# Binding a Rhodospirillales nuclease: a guided reading of one designed interface

The target is a nuclease from Rhodospirillales; the chain shown may be one domain of it.

Target sequence: MRYKTLHTSFTLGAVLLLLSATPSLSNGLSVPADVIAIYESDTVLVDAYPWPGMTLRVVVRLASLDVPRTPGQCQAESKRAAAARRFTERRIGSLISLNGVRDGDDAGSVRANISTQEGMDLAQLLIQSNFARPHDGGESKGWCRN

Starting binder: MTLKDIFPVIQPYVRAKRKGMMPPMIKIFGGEKFAQVARVDSKELADELVSLLRKNEKNIIIRVVKDGDDYDIFAREKKKGE

Predicted starting complex, target first:
């Protein structure tokens, strides 16, 4: 009717404040766990204790790693996978911490970072010992050319 | 800090356990398979966890079983039409 609508059009500036809250508490908590079994260098069965008096038995897979698998696409990969698993068996310990726990890609697992019993990041230990490579979603170079 | 505050940390474990690779105990209730998703050491903790699961997981069916001094929480997903 009249041009009072020009004053209403300045409300667009207030919309910018709606984008500020996205972080989850789940990424900041460290969860103690007992190691029950080691399946592969990056894959372990644990009893996790996220709260006093609560036990959650679950498979944990390390995040963001490319590791050799058993069975491998060649004998070299299979041998490397077995050596990597033995490395994890020696270094992980029995009481560990899970960090950044989130849904896994496979049914039956979660994805997390693992601090070993000695307080070391297991993924970094594997990388430093040439049993793993960082994986950022790029194509894997494989484990048969070494 | 309360159980509710850390519940987002617990949810991935429960979701993973519905088809667990190693033994969650499987039990049959009313002809349906349920997987063990948690073990807790008190009735009060079991009730609180179940309440949070029902509130935050829209397709979950839960049964609680006492085992000695512990409480085993079993779950499955709803079927179509449930």
């Amino acid at each position: 009717m009249r041009y009072k609508t020009l004053h209403t059009s300045f409300t667009l500036g207030a919309v910018l404040l709606l984008l500020s809250a996205t972080p989850s508490l789940s990424n900041g908590l460290s969860v103690p766990a007992d190691v029950i079994a080691i399946y592969e260098s990056d894959t372990v069965l644990v009893d996790a204790y996220p709260w006093p008096g609560m036990t959650l038995r679950v498979v944990v897979r390390l995040a963001s790693l490319d590791v050799p698998r058993t069975p491998g696409q060649c004998q070299a990969e299979s041998k490397r996978a077995a050596a990597a698993r033995r490395f994890t068996e020696r270094r992980i310990g029995s009481l560990i911490s899970l960090n950044g726990v989130r849904d896994g890609d496979d049914a039956g697992s979660v994805r997390a970072n693992i601090s070993t019993q000695e307080g070391m990041d297991l993924a970094q230990l594997l990388i430093q010992s040439n049993f793993a490579r960082p994986h950022d979603g790029g194509e894997s170079k494989g484990w048969c050319r070494n | 800090m309360t159980l509710k505050d850390i519940f987002p940390v617990i949810q991935p474990y429960v979701r993973a356990k519905r088809k667990g690779m190693m033994p969650p105990m499987i039990k049959i209730f009313g002809g349906e398979k349920f997987a063990q998703v948690a073990r807790v050491d008190s009735k009060e903790l079991a009730d609180e966890l179940v309440s949070l699961l029902r509130k935050n997981e829209k397709n979950i069916i839960i049964r609680v079983v006492k085992d000695g001094d512990d409480y085993d929480i079993f779950a499955r997903e709803k079927k179509k039409g449930e």

Every structure and every binding outcome below is computed, resting on predicted interfaces and not on laboratory measurement.

## The first helix and its neighbours

Take the starting binder as the first template. For binding to the target, is the p.Ile10Thr + p.Ala16Val mutant an upgrade or a downgrade? A downgrade, and a large one by prediction. In the template, both residues sit on the binder's helix 1. Ile10 packs against the target's Pro50 and Met54, while Ala16 lies against Gly108 and Ser109 and its backbone hydrogen-bonds to Gly108's. The mutant has no reliably predicted placement, so its new contacts can't be read. Perhaps the bulkier Val crowds a tight spot, but the two substitutions are not separated. The template stays.

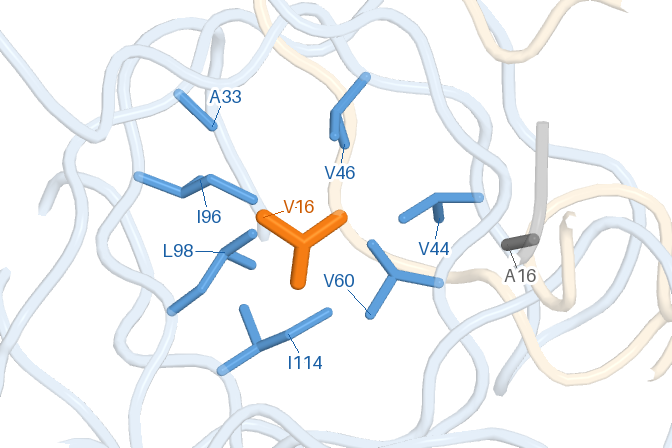
Close-up of p.Ala16Val laid onto the earlier design's pose: old side chain gray, new one orange, target residues, including Val46, Leu98 and Ile114, blue. These views use one predicted model apiece and draw its polar contacts as dashes; a bond that most other predictions lack is treated as absent in the text.

Next, p.Lys17Trp on helix 1 and p.Leu45Val on helix 2. I'm tempted to drop this pair from the panel. Would that mean missing a better binder? No; it is predicted to bind about the same. Lys17's side chain had hydrogen-bonded to the backbone of the target's Arg57 and packed on that residue; Trp17 holds no lasting contact. Leu45 had packed on the target's Trp51, Gly53 and Met54, and the shorter Val only grazes Trp51 and Met54. The binder's Pro12 also loses Asp103. These losses would suggest a decline, so the contacts don't explain the level result. The template is kept.

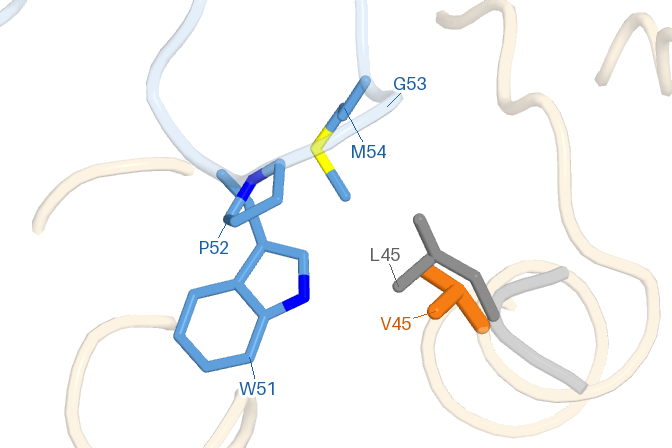
Close-up of p.Leu45Val beside the target's Trp51, Pro52, Gly53 and Met54.

Verdict on p.Lys17Arg with p.Asp41Gly? Detrimental, with a large predicted loss. Arg17 does just what Lys17 did, bonding to the backbone of the target's Arg57 and packing there. At 41, in a binder loop, the backbone hydrogen bond to the target's Gly53 survives, but the side-chain packing on Gly53 goes. Glycine has no side chain to supply it, which may contribute. Neither substitution is carried forward.

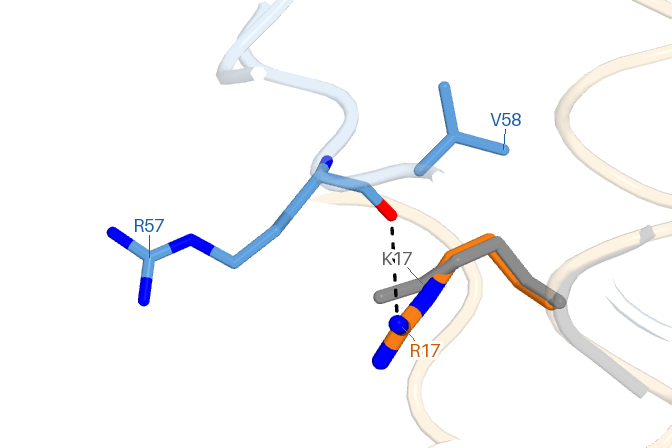
Close-up of p.Lys17Arg beside the target's Arg57 and Val58.

If p.Arg15Lys and p.Ala38Gly went into the binder together, would the complex with the target be more or less stable? Much less stable, the model predicts. Arg15, on helix 1, forms a salt bridge with the target's Asp103; Ala38, on strand 2, lightly touches Thr55 and Leu56. No dependable pose comes back for the mutant. Lys keeps the positive charge, so charge alone doesn't account for the fall, and the pair leaves the blame shared. The template is unchanged.

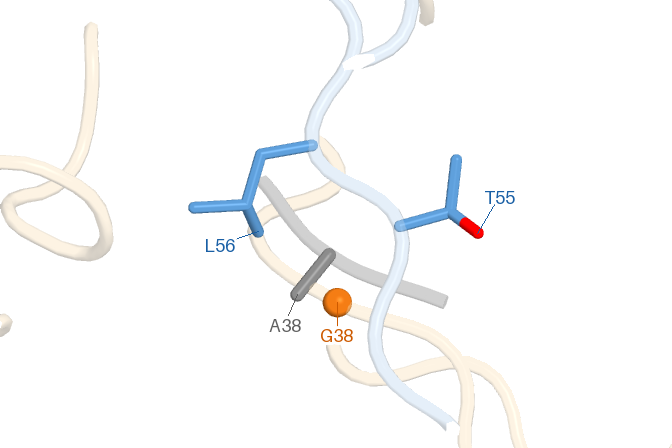
Close-up of p.Ala38Gly laid onto the earlier design's pose, near the target's Thr55 and Leu56.

Is the p.Ile10Phe + p.Ala16Thr mutant a weaker or stronger partner for the target? Plainly weaker, it appears from the prediction. This time there is a pose to read, and it differs from the template's. Phe10 leaves the target's Pro50 and Met54 for Leu56 and Val58, and Thr16 keeps no stable contact where Ala16 had met Gly108 and Ser109. Both new side chains are larger, so a poorer fit could have shifted the helix; which one matters more is open. Neither is kept.

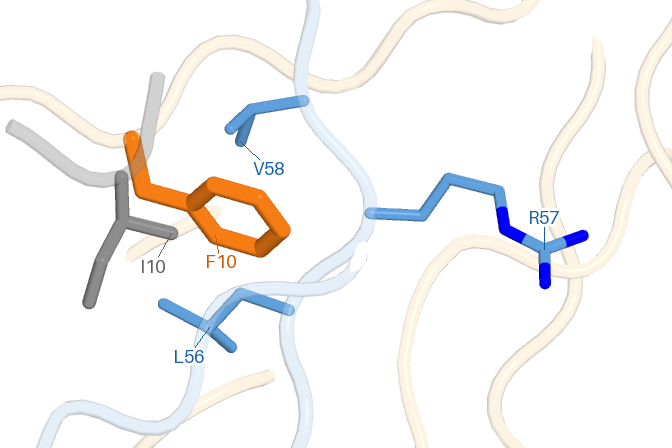
Close-up of p.Ile10Phe, with the old binder laid onto the new pose, near the target's Leu56, Arg57 and Val58.

## The ends of helix 1 and the loop beyond

Consider p.Thr2Val, in the binder's leading loop, with p.Ala16His. For binding to the target, upgrade or downgrade? A downgrade, predicted to be large. Thr2 makes only slight contact with the target's Trp51, whereas Ala16 has its packing and backbone bond at Gly108. The model can't place the mutant with confidence. His is much larger than Ala, so crowding at 16 is a reasonable suspicion, not a demonstrated cause. The template holds.

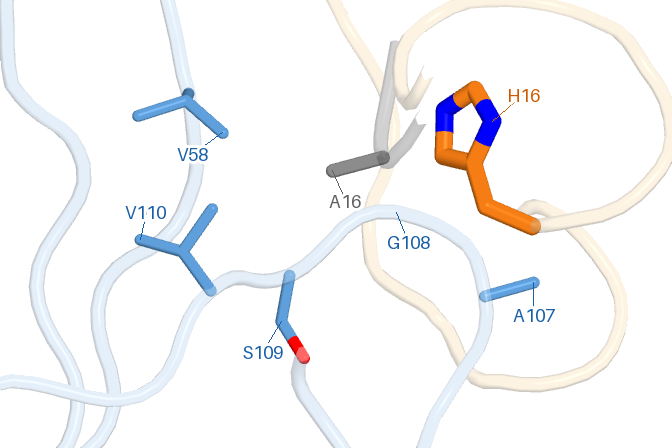
Close-up of p.Ala16His laid onto the earlier design's pose, near the target's Ala107, Gly108 and Ser109.

What of p.Lys19Glu, near the end of helix 1, and p.Leu49Met, on helix 2? Would dropping them mean missing a better binder? No, drop them; predicted binding declines sharply. Met49 packs on the target's Met54 just as Leu49 did. Glu19 merely skims Ala107, where Lys19 had packed. Elsewhere, the binder's Ile6 loses Leu29 and Lys17 loses its packing on Arg57. The target's nearby loop carries Asp105 and Asp106, so a negative charge at 19 may be unwelcome. The template is retained.

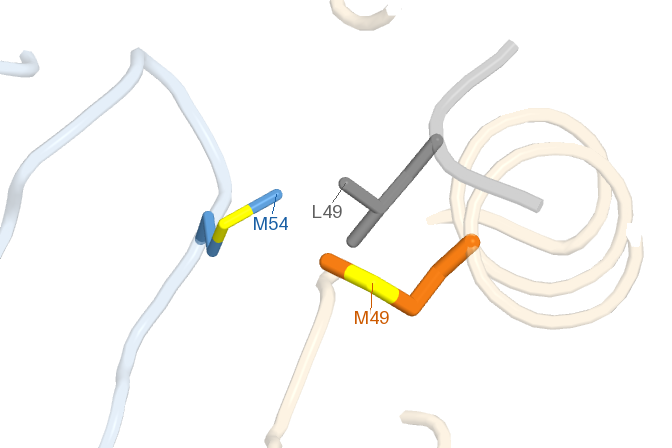
Close-up of p.Leu49Met beside the target's Met54.

Verdict on p.Ala16Thr with p.Pro23Gly? Detrimental, again by a wide predicted margin. Pro23 sits in the loop after helix 1 and has no lasting target contact to lose. Ala16 has its place against the target's Gly108 and Ser109. With no trustworthy pose, the new contacts are unknown. Thr may be too large at 16, though the more flexible Gly23 could also disturb the loop. Both are set aside.

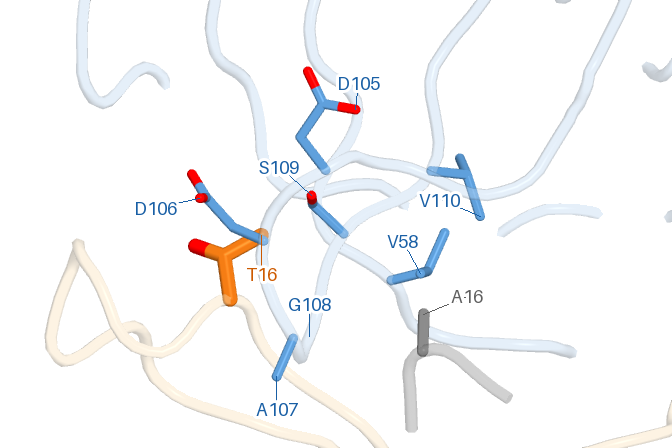
Close-up of p.Ala16Thr laid onto the earlier design's pose, near the target's Ala107, Gly108 and Ser109.

If p.Arg15Gln and p.Gly20Ala went into the binder, would the complex be more or less stable? Far less stable, according to the prediction. Arg15 holds the salt bridge to the target's Asp103, and Gly20, in the following loop, only brushes Gly108. The mutant's placement is too uncertain to interpret. Gln is uncharged and can't form that salt bridge, a likely part of the problem, but Ala20 isn't cleared. The template continues.

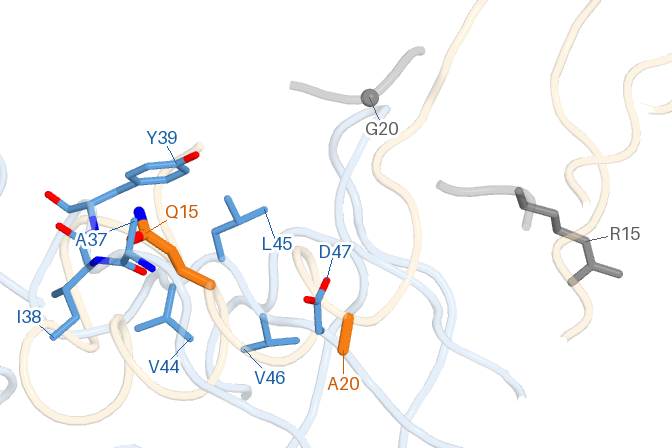
Close-up of p.Arg15Gln and p.Gly20Ala laid onto the earlier design's pose, near target residues including Tyr39, Val44 and Asp47.

## Helix 2 and the target's Trp51

Is the p.Ala16Glu + p.Leu45Ile mutant a weaker or stronger partner for the target? Much weaker, it appears in the computed result. Ala16 gives up its known setting at the target's Gly108 and Ser109, and Leu45 its packing on Trp51, Gly53 and Met54. No firm pose shows what replaces them. Glu is both larger than Ala and charged, which may suit this close contact poorly. The share due to Ile45 can't be told. The template remains.

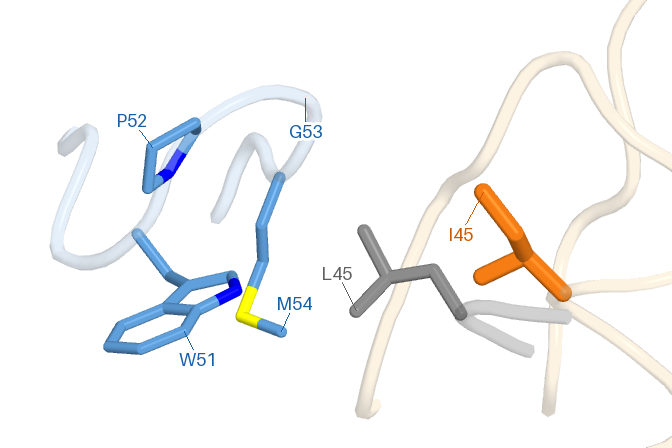
Close-up of p.Leu45Ile laid onto the earlier design's pose, near the target's Trp51, Pro52, Gly53 and Met54.

Now p.Leu3Tyr, at the start of helix 1, with p.Lys19Arg near its end. Upgrade or downgrade? A downgrade, and a large one in the prediction. Leu3 packs on the target's Trp51, and Lys19 on Ala107. The new pose is not reliable enough to show either replacement. Since Arg keeps Lys19's positive charge, the bulkier, partly polar Tyr3 is the more obvious suspect, but no single-substitution test confirms it. Neither goes forward.

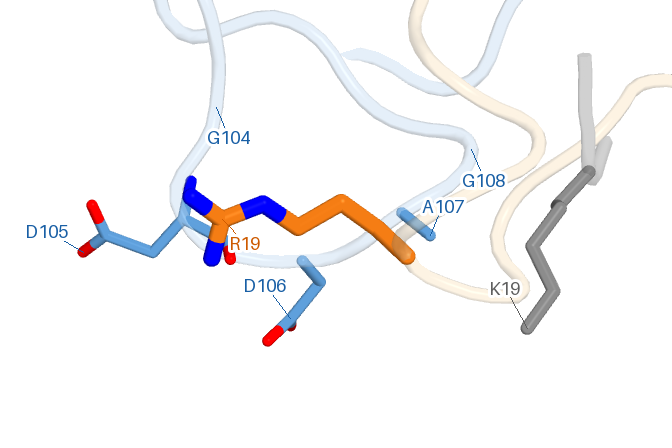
Close-up of p.Lys19Arg laid onto the earlier design's pose, near the target's Asp105, Asp106 and Ala107.

I'm tempted to drop p.Pro12Phe with p.Leu45Phe. Would that mean missing a better binder? No, drop it; binding is predicted to fall steeply. On helix 1, Pro12 packs on the target's Arg102 and Asp103; on helix 2, Leu45 packs on Trp51, Gly53 and Met54. The prediction settles on no clear arrangement for the mutant. Two large aromatic rings may be more than these sites can hold, though either could be responsible. The template is untouched.

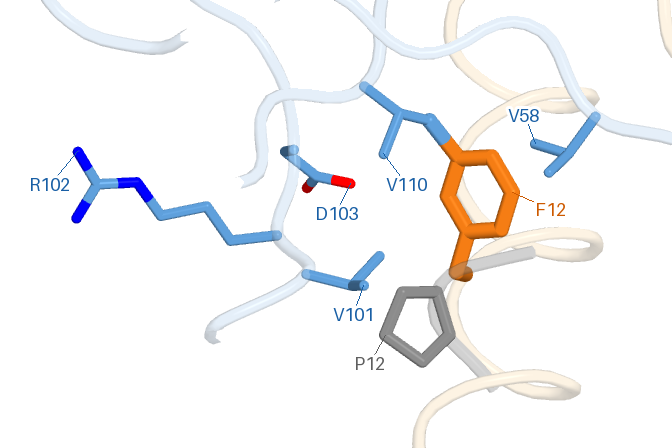
Close-up of p.Pro12Phe near the target's Val101, Arg102 and Asp103.

## The N-terminus and the hydrophobic face of helix 1

Verdict on p.Met1Gln with p.Ile6Tyr? Beneficial, by a plain predicted margin. Residue 1 hardly matters to the contacts: Met1 grazes the target's Trp51, and Gln1 grazes Leu25 as well. Ile6 had packed on Leu29 and Trp51. Tyr6 packs on Pro50 and Trp51, and its side chain hydrogen-bonds to Pro50's backbone. An aromatic ring with a polar group suits such a site, a plausible reason for the gain. Both substitutions enter the template.

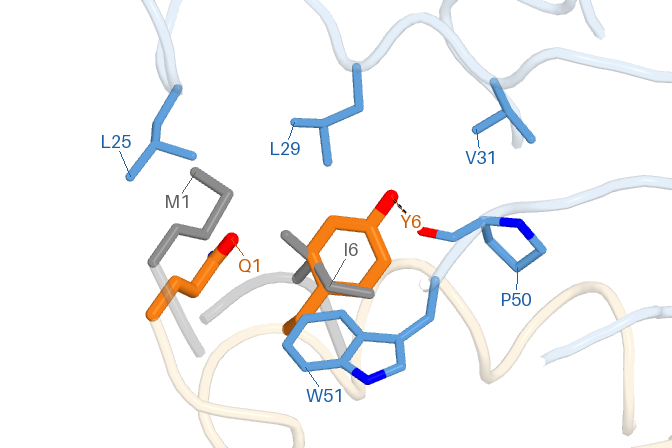
Close-up of p.Met1Gln and p.Ile6Tyr near the target's Leu29, Pro50 and Trp51.

To that template, add p.Tyr13Met on helix 1 and p.Gly20Ser in the loop. Would the complex be more or less stable? More stable, the model predicts, and plainly so. Tyr13 had packed on the target's Ala48, Leu56, Val58, Leu98 and Val101; Met13 trades Leu98 for Val31. Ser20 only skims Gly108. The binder's Val9 gains Val31 and Val101, and Ala38 gains Leu56, while Tyr6 loses its bond and packing at Pro50. Met's flexible, nonpolar chain may fit this greasy patch better. Both are carried forward.

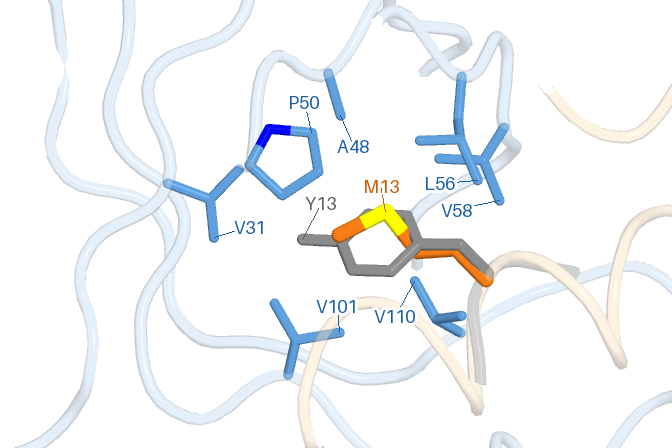
Close-up of p.Tyr13Met near the target's Val31, Leu56, Val58 and Val101.

Is the p.Val9Ile + p.Lys17Ile mutant a weaker or stronger partner for the target? Stronger, it appears, with a plain predicted gain. Ile9 keeps Val9's partners: the target's Leu29, Val31 and Val101. Ile17 gives up Lys17's hydrogen bond to Arg57's backbone but packs on Leu56, Arg57 and Val58. The binder's Met25 also gains Arg57. More nonpolar surface against nonpolar neighbours probably helps, though the two changes aren't separated. Both join the template.

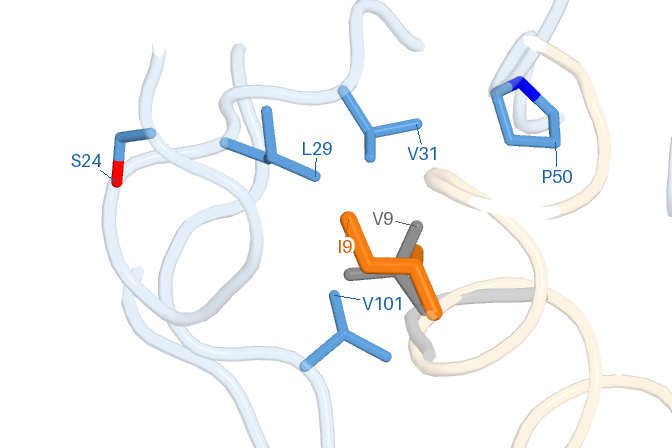
Close-up of p.Val9Ile near the target's Leu29, Val31 and Val101.

## From Trp51 to the target's valines

Next, p.Tyr6Arg on helix 1 with p.Asp41Asn in the loop. Upgrade or downgrade? A downgrade, with a large predicted drop. Yet Arg6 keeps the packing on the target's Leu29 and Trp51 and adds a side-chain bond to Pro50's backbone, and Asn41 retains both the backbone bond and the packing at Gly53. Elsewhere the binder's Leu3 loses Met54, Ile9 loses Val101 and Ile17 loses Leu56, against new contacts for Val37 and Leu49. The contacts don't clearly explain so large a fall. The template stands.

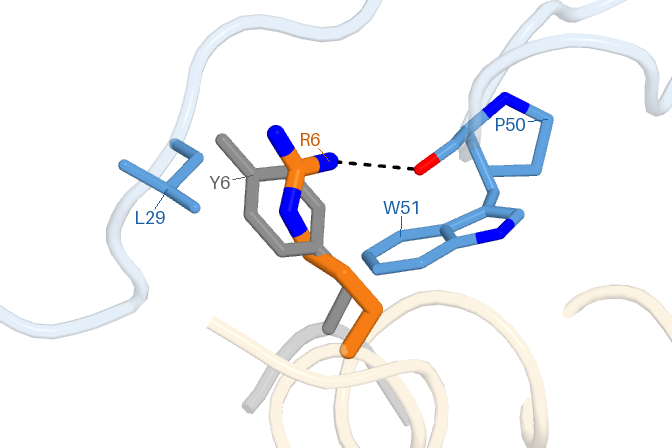
Close-up of p.Tyr6Arg near the target's Leu29, Pro50 and Trp51.

What about p.Gln1Phe and p.Thr2Leu, both in the leading loop? Would leaving them out mean missing a better binder? No; predicted binding is about the same. All four side chains, old and new, do no more than touch the target's Trp51 lightly. Extra nonpolar bulk that finds no firmer contact would be expected to change little. The template is kept.

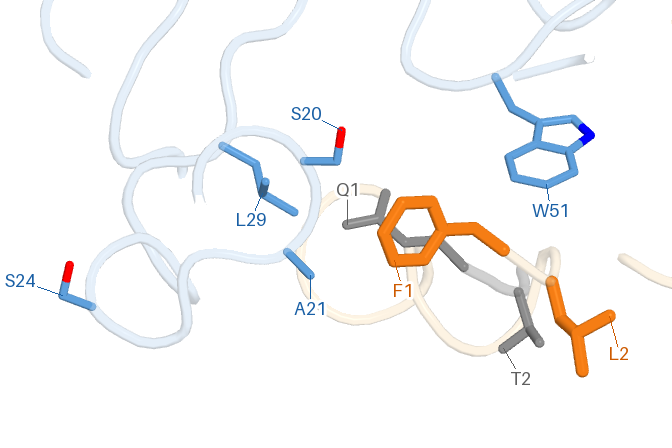
Close-up of p.Gln1Phe and p.Thr2Leu near target residues including Leu29 and Trp51.

Verdict on p.Ile9Asn with p.Val40Ile? Detrimental, and heavily so in the prediction. Ile9 packs on the target's Leu29, Val31 and Val101; Val40, on strand 2, packs on Met54. The mutant yields no pose worth reading. Polar Asn is a poor match for the nonpolar patch around 9, a likely contributor, while the part played by Ile40 is unknown. Neither is adopted.

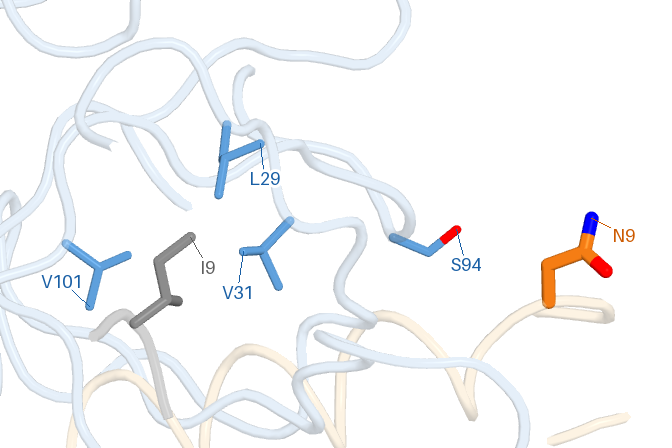
Close-up of p.Ile9Asn laid onto the earlier design's pose, near the target's Leu29, Val31 and Val101.

If p.Asp5Glu and p.Met13Ile went into the binder, both on helix 1, would the complex be more or less stable? About equally stable, by prediction. Asp5's faint touch on the target's Leu29 disappears. Met13 packs on Ala48, Pro50, Val58 and Val110; Ile13 packs on Leu56, Val58, Val101 and Val110. The binder's Arg15 gains packing on Asp103 and Ala16 a backbone bond to Gly108, while Leu3 loses Met54 and Ile17 loses Leu56. One nonpolar side chain replacing another, with gains and losses elsewhere, fits a level result. The template is unchanged.

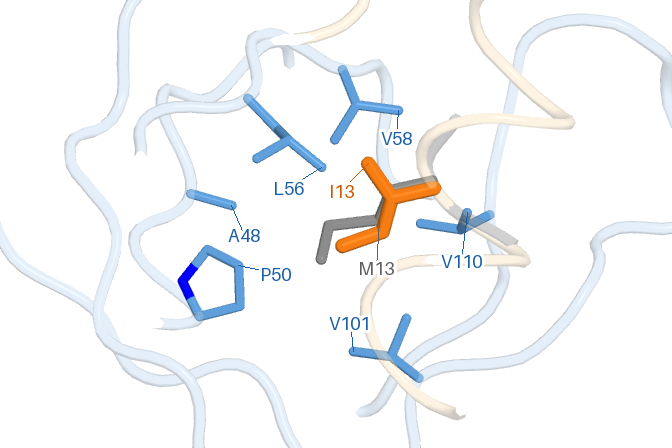
Close-up of p.Met13Ile near the target's Ala48, Leu56, Val58 and Val110.

The best design is therefore the template carrying p.Met1Gln, p.Ile6Tyr, p.Val9Ile, p.Tyr13Met, p.Lys17Ile and p.Gly20Ser, predicted to bind far better than the starting binder.

Final binder: QTLKDYFPIIQPMVRAIRKSMMPPMIKIFGGEKFAQVARVDSKELADELVSLLRKNEKNIIIRVVKDGDDYDIFAREKKKGE

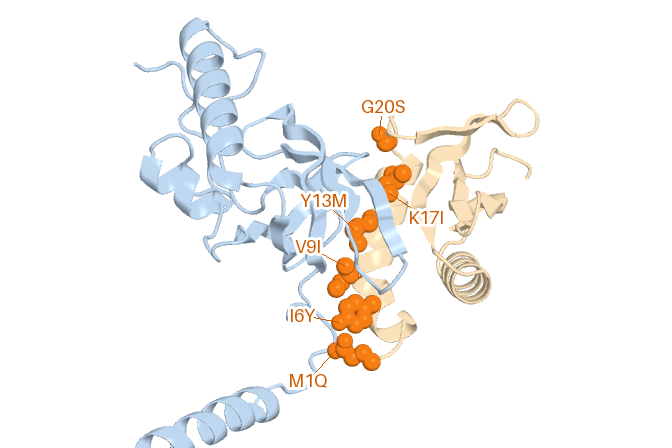
The whole final complex, target pale blue and binder pale orange, with side chains that differ from the start as orange spheres.

## What this target wants from a binder

The predictions favor a helix with a nonpolar face. At binder positions 9, 13 and 17, the best design places Ile, Met and Ile against the target's patch of Leu29, Val31, Leu56, Val58 and Val101. Ile13 also appears tolerated, but Asn9 belongs to a pair that declines sharply. At 6, Tyr against Leu29 and Trp51 is favored; Arg there falls in a failing pair despite keeping contacts.

Position 16 favors a small residue. Val, Thr, His and Glu all accompany declines beside the target's Gly108, though always with a second substitution. At 15, Arg, facing the target's Asp103, is the safer choice: Lys and Gln both appear in much weaker pairs.

Leu3, Ile10, Val40, Leu45 and Leu49 supply nonpolar contacts around the target's Trp51 and Met54. The predictions give no reason to replace them, but only Val45 appears in a pair that holds level, and no test isolates any of these positions. Pro12, beside Arg102 and Asp103, is likewise best left alone. Asp41 deserves caution too: Gly and Asn both accompany large losses, even with its backbone bond to Gly53 intact.

Positions 1 and 2 seem to matter less, since Phe1 and Leu2 together change little. Position 20 is unresolved, with Ser in a better pair and Ala in a much worse one. At 19, Glu and Arg both sit in failing pairs, so Lys is the cautious choice.

Above all, the predictions advise against bulk at 16 and polarity at 9. Whether any of these designs truly binds remains unknown.